The target is a bacterial SnoaL-like domain-containing protein.

Target sequence: MQKNDNATQVINQMFKAFKTGNTSELLKTISEDSLWIYKGPEELPYTGEYKGKKGVESFITGISAYVEVLDFQIFKIVSDGETVFVSGLEKQRIKSNDKILEQKWVQIYTVKDGLITSMEEFADTAYALELFQSKAQHS

Starting minibinder sequence: SKLEKRLRSLEENMNDMKDAIKFLEEKAEEEDGDDEDIREIIFFLKQILKSQEKMREEVKKKLQ

Predicted structure:
Amino acid sequence: MQKNDNATQVINQMFKAFKTGNTSELLKTISEDSLWIYKGPEELPYTGEYKGKKGVESFITGISAYVEVLDFQIFKIVSDGETVFVSGLEKQRIKSNDKILEQKWVQIYTVKDGLITSMEEFADTAYALELFQSKAQHS
Amino acid sequence: SKLEKRLRSLEENMNDMKDAIKFLEEKAEEEDGDDEDIREIIFFLKQILKSQEKMREEVKKKLQ
């Protein structure tokens, strides 16, 4: 797999825009018919499917209603043709109970014609749900 | 029941991860280039899968 192919460049462009809060630039990397999927139990508030540019924007901005992102690290980006795999780590404070959620994740992207057409995210959603359902802590 | 729905969601998510792992394992065998990077991603998926297996057993105990 090559790190500098067209698909990897699109993913790097998207992450750069994400990390700088530049939603307009991020949405330029997203196809009109894209499908983004966060896989998990329905009780997690951000589990679901998010269609198109509006769906992606809703996914990214909607998470902030439930968590505060404390750390976001990208470890590896690996491509195979149109498919790009990304691994990383995210640390979040759950707003409803102040629990700290730190989890590894993997995202699988499809890139066609220079645009992201799909993303699926895998994370320890069972652990995340356990923390979301925990009693609040003082701090 | 809520526990039965949760069990199905866990099993579906675990199956999707297993499919992704299988795909990546096949790609690691096709090319010598960045096998280390592919194997690191496989490792991450397996860690997530292992944690979800533990939760599945806990949900099953609650259903007994």

Every structure and effect described here is a computed prediction, not a measurement.

Is D to K at binder position 34 an upgrade? No, it is predicted to be more of a sidegrade. In its loop, binder D34 only grazes target M1, and lysine finds no lasting contact, so this position probably contributes little. The starting design remains the baseline, the best design so far.

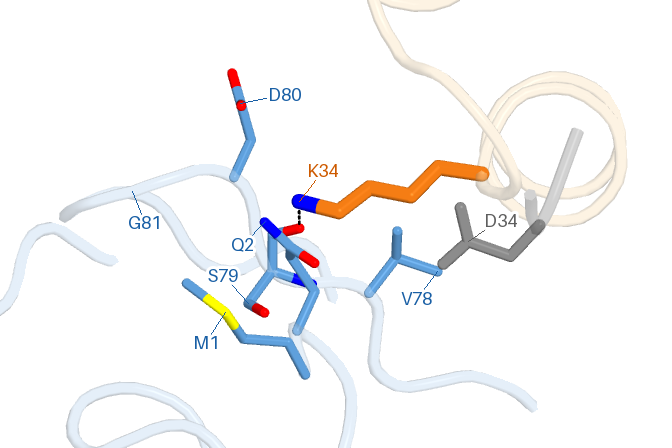
D to K at position 34, with the old side chain gray, the new one orange, and target residues including M1 and D80 blue. Only one of the repeated predictions is pictured each time, with dashes for its possible hydrogen bonds; the text counts only contacts that most of the models share.

Is I to R at binder position 48 a gain, a loss or neutral for binding? A large predicted loss. The isoleucine, in helix 2, rests against target W105 and A123, whereas the arginine variant cannot be placed with confidence. A long, charged side chain may suit this nonpolar contact poorly.

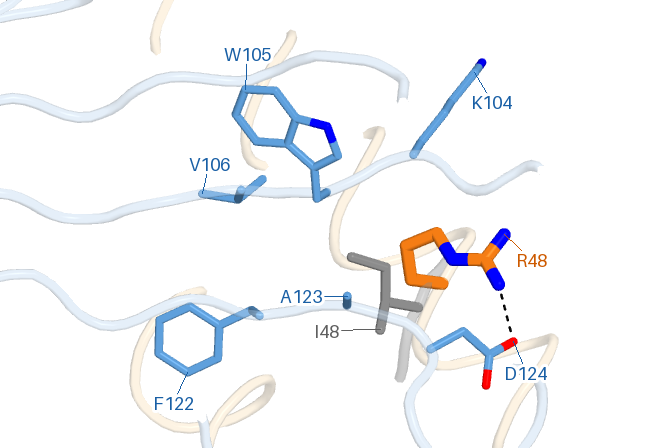
I to R at position 48, with target W105, A123 and D124.

Could I to D at position 48 give the binder a tighter hold? No, the predicted hold is far looser. Aspartate gives up the packing against target W105 and A123 and brings a negative charge near target D124, which likely repels it. Contacts with target M1, K3 and G88 also disappear.

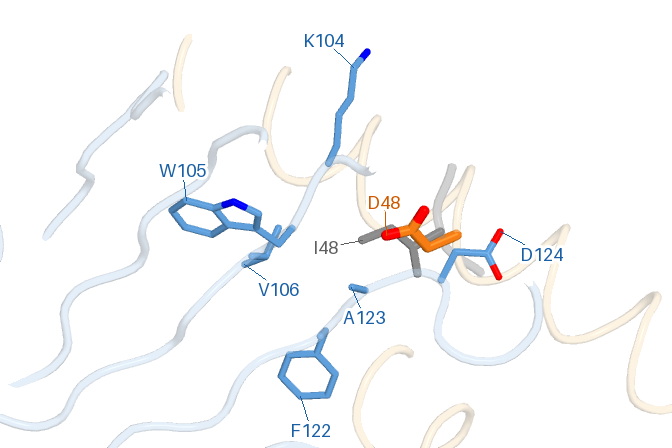
I to D at position 48, with target W105, A123 and D124.

Does F to K at binder position 44 reduce binding? Yes, it reduces predicted binding. The phenylalanine, in helix 2, lies across target strand residues F75, S87, G88, K104 and V106. Lysine keeps only target K104, and repulsion between their positive charges is a plausible cause. Elsewhere, contacts with target M1, K3 and L129 drop away.

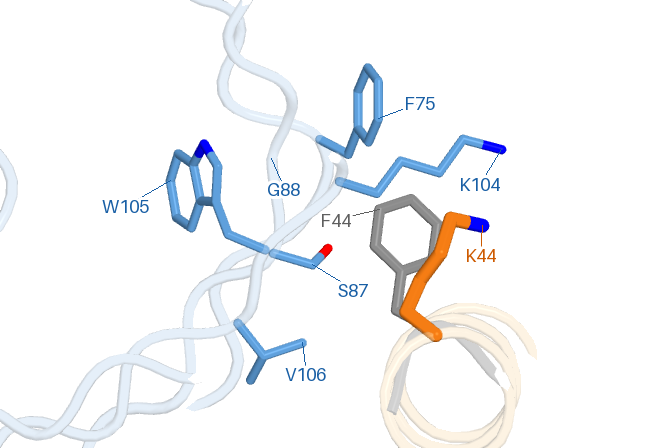
F to K at position 44, with target F75, K104 and V106.

Would K to R at position 5 hurt the binder's grip? No, it is predicted to improve it, and this variant becomes the baseline. Both side chains form a salt bridge from helix 1 to target E42, while binder R6 stops touching target L129. Arginine may pair with the carboxylate in a better geometry, but the contacts alone do not explain the gain.

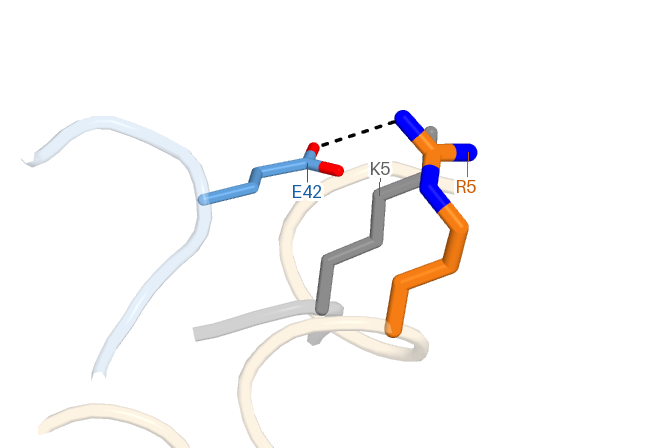
K to R at position 5, with target E42.

Is L to K at binder position 24 an upgrade? No, it is a steep predicted downgrade. Lysine keeps this helix 1 position against target F85 and adds a salt bridge to target D80. However, binder F23 loses target F85 and binder I41 loses target K76. The new charge pair apparently cannot make up for the disturbed packing.

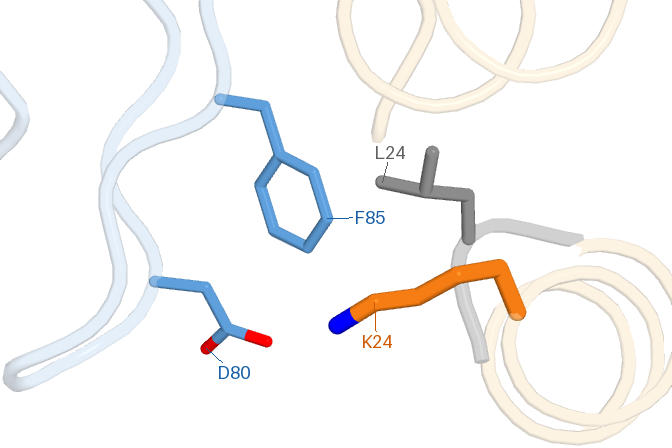
L to K at position 24, with target D80 and F85.

Does M to I at binder position 17 count as a gain, a loss or neutral? A predicted loss. Both side chains reach from helix 1 to target F122, so the contacts offer no explanation. Isoleucine branches right beside the backbone and may fit less comfortably than flexible methionine.

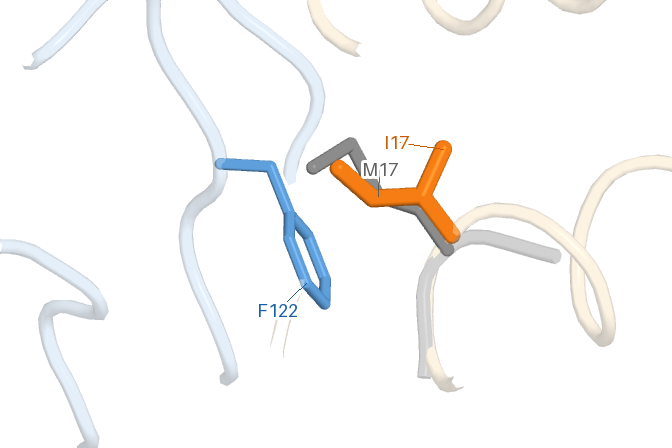
M to I at position 17, with target F122.

Could L to F at position 24 tighten the binder's hold? No, a much looser hold is expected. The ring meets target F85, as leucine does, but binder I41 no longer touches that residue. Being hydrophobic is evidently not enough here, and the side chain's shape probably affects how its neighbours settle.

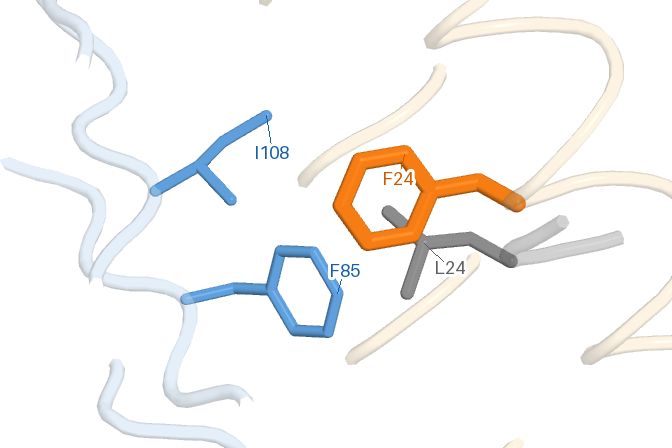
L to F at position 24, with target F85 and I108.

Does A to P at binder position 20 reduce binding? No, predicted binding increases, and the edit joins R5 in the baseline. Alanine only brushes target F85 and I108, while proline nestles against I108. Binder N13 also gains packing with target F122, and binder D16 with target K39. Proline usually disrupts helices, but here its nonpolar ring may fill a gap or subtly reposition helix 1.

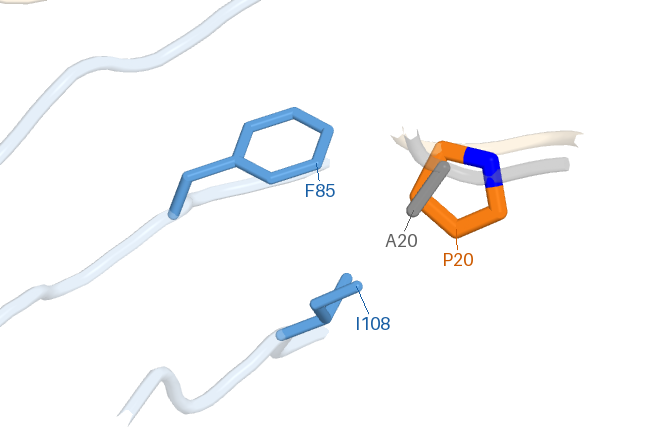
A to P at position 20, with target F85 and I108.

Would S to E at position 9 hurt the binder's grip? No, binding is expected to hold steady, and the baseline stays. Serine, in helix 1, hydrogen-bonds to the backbone of target G40. Glutamate bonds to the backbone of target E42 instead and leans on target P41, while binder R5 gains a salt bridge to target E43. These additions may be offset by placing a negative charge beside this acidic loop and by lost contacts at binder N13 and D37.

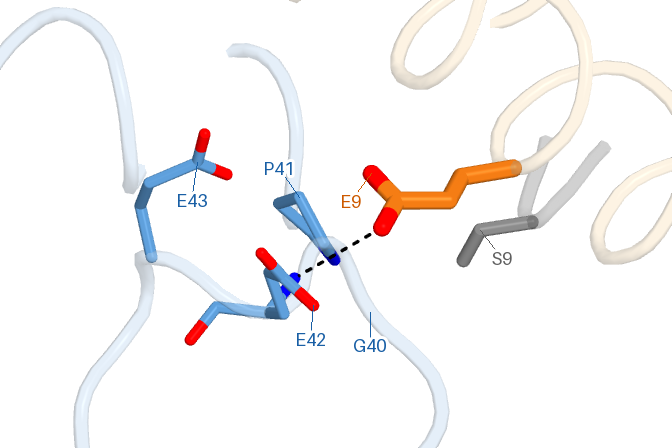
S to E at position 9, with target G40, P41, E42 and E43.

Is F to H at binder position 23 an upgrade? No, the prediction is a sidegrade, so phenylalanine stays. From helix 1 it touches target M1, D80 and F85. Histidine retains D80 and F85 and adds a hydrogen bond to D80, while binder Q47 loses its bond to target K104. The changes may roughly cancel.

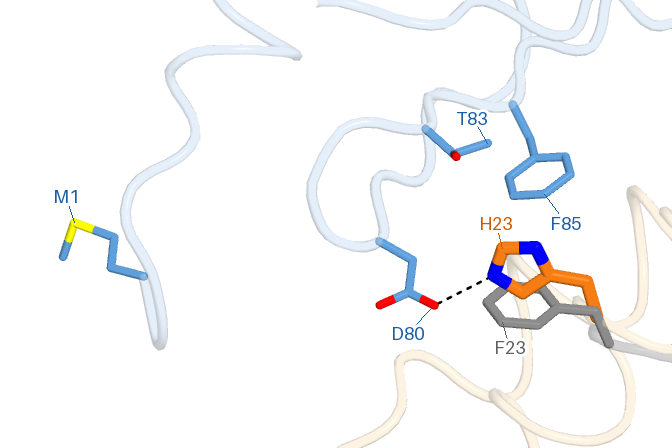
F to H at position 23, with target M1, D80 and F85.

Is F to A at binder position 44 a gain, a loss or neutral? Neutral in the prediction, leaving the baseline unchanged. The ring's broad contact with the target strands shrinks to a light touch on target S87 and V106. That packing therefore seems dispensable, which suggests that the lysine variant suffers from its charge more than from the missing ring.

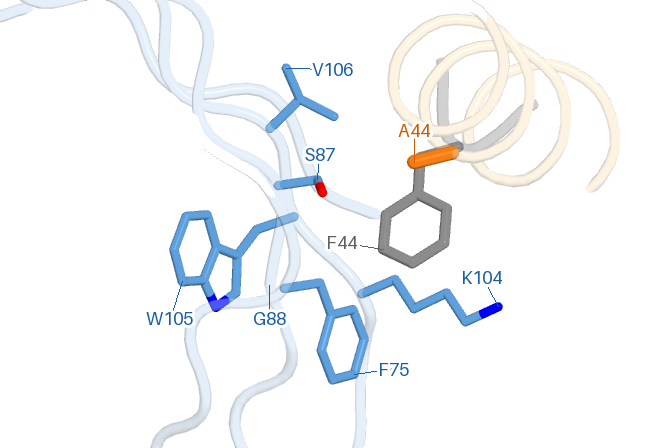
F to A at position 44, with target F75, S87 and V106.

Could D to L at position 37 give the binder a tighter hold? No, the modelled hold is far looser. Aspartate, in helix 2, forms salt bridges with target K3 and K76. Leucine lies against target K76 and V78 but cannot pair with a charge, and the missing bridges are the likely cost. Binder N13 also loses target F122.

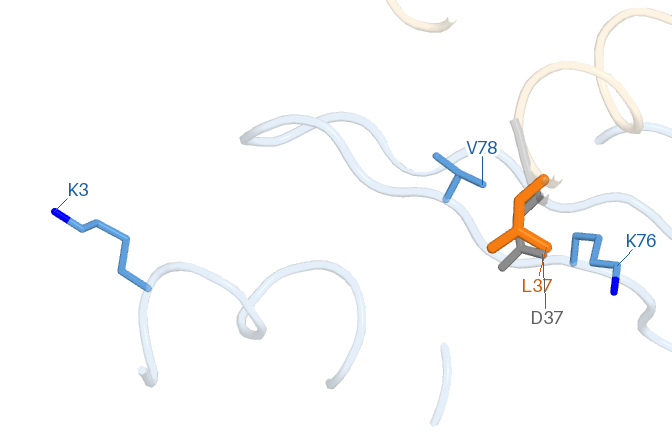
D to L at position 37, with target K3, K76 and V78.

Does N to F at binder position 13 reduce binding? No, computed binding rises, and the edit enters the baseline alongside R5 and P20. Both side chains sit in helix 1 against target K39 and F122, but a phenyl ring probably better suits the lysine's hydrocarbon stem and its aromatic neighbour. Binder Q52 gains a hydrogen bond to the backbone of target A126, although binder L45 and I48 lose target F122.

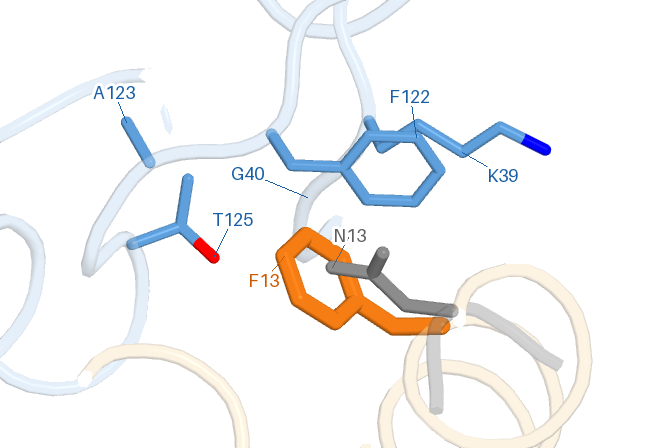
N to F at position 13, with target K39 and F122.

Would L to W at position 24 hurt the binder's grip? Yes, it is predicted to weaken binding. Tryptophan reaches target V78 as well as F85, and new contacts appear elsewhere, but binder D16, F23 and I41 lose packing with target K39, F85 and K76, respectively. As with lysine and phenylalanine, disturbing the surrounding packing may be the problem.

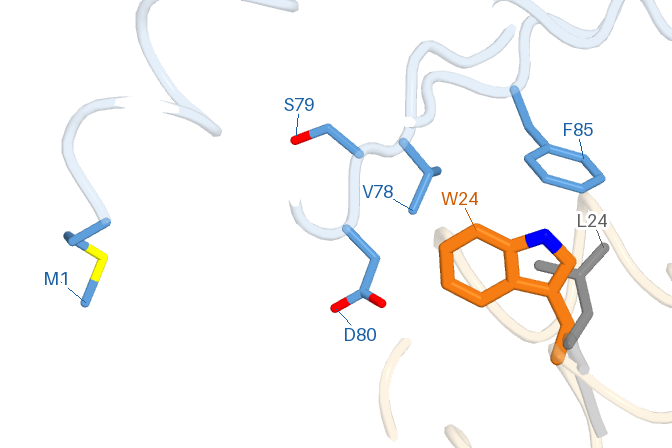
L to W at position 24, with target V78 and F85.

Is F to H at binder position 23 an upgrade on the baseline that carries F13? No, it is again a predicted sidegrade and is not kept. Histidine trades packing against target D80 for a hydrogen bond, keeps target F85 and adds target T83. This partly polar spot seems to accept either ring.

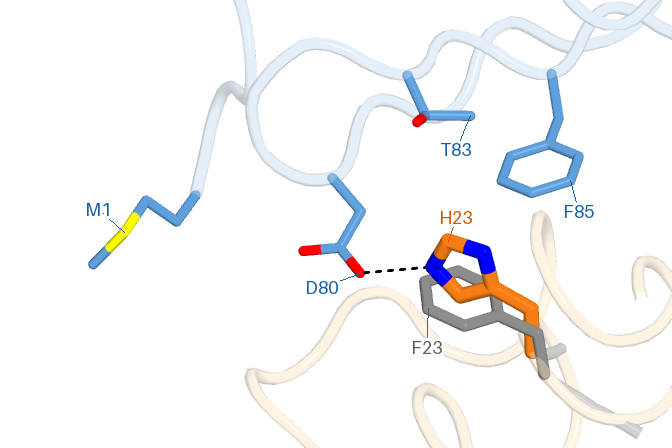
F to H at position 23, with target D80, T83 and F85.

Does M to L at binder position 17 come out as a gain, a loss or neutral? Neutral for predicted binding, so methionine remains. Leucine preserves the contact with target F122, though binder I48 loses target W105. Leucine branches farther from the backbone than isoleucine, which may be why it is better tolerated.

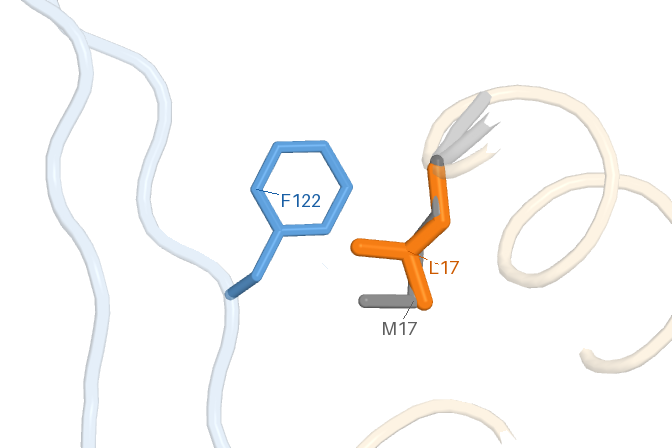
M to L at position 17, with target F122.

Could I to F at position 48 tighten the binder's hold? No, the predicted hold stays similar, and isoleucine is retained. The ring keeps target W105 and A123 and extends to target K104, V106, F122 and D124. Meanwhile, binder F44 loses target G88, and binder Q47 loses its hydrogen bond to target K104. Given the arginine and aspartate variants, nonpolar character seems to matter more here than extra contact.

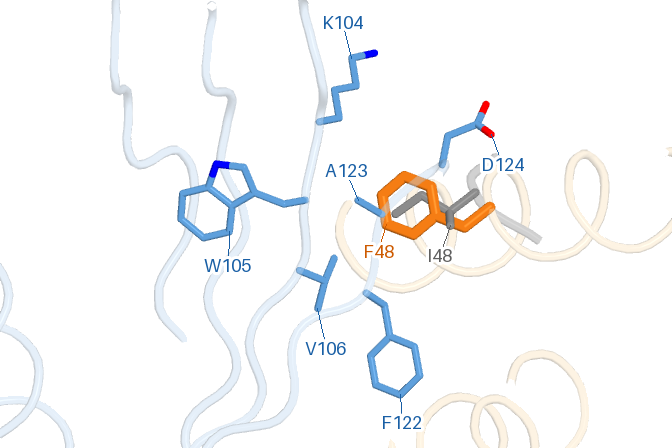
I to F at position 48, with target W105, V106, F122 and A123.

The best design overall carries K to R at position 5, N to F at position 13 and A to P at position 20, and is predicted to bind far better than the start.

Final sequence: SKLERRLRSLEEFMNDMKDPIKFLEEKAEEEDGDDEDIREIIFFLKQILKSQEKMREEVKKKLQ

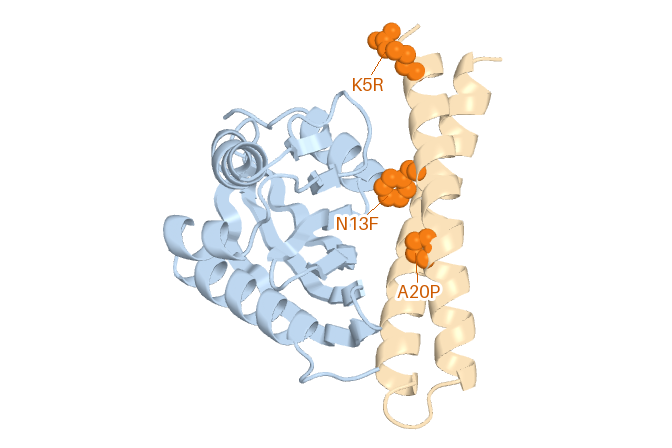
The whole final complex, with the target pale blue, the binder pale orange and the side chains that differ from the start as orange spheres.

Against this target, the predictions favor a nonpolar binder face flanked by complementary charges. On helix 1, that means an aromatic ring at position 13 against target K39 and F122, methionine or leucine at 17, proline at 20 against target I108, and leucine at 24 against target F85. On helix 2, position 48 needs a hydrophobic side chain, isoleucine or phenylalanine, beside target W105 and A123. The favored charge pairs are binder R5 with target E42 and binder D37 with target K3 and K76.

The binder has more latitude elsewhere, tolerating glutamate at 9, histidine at 23, lysine at 34 and alanine at 44. The predictions argue against charge at 48, lysine at 44, isoleucine at 17, lysine or an aromatic ring at 24, and trading the salt bridges at 37 for hydrophobic contact.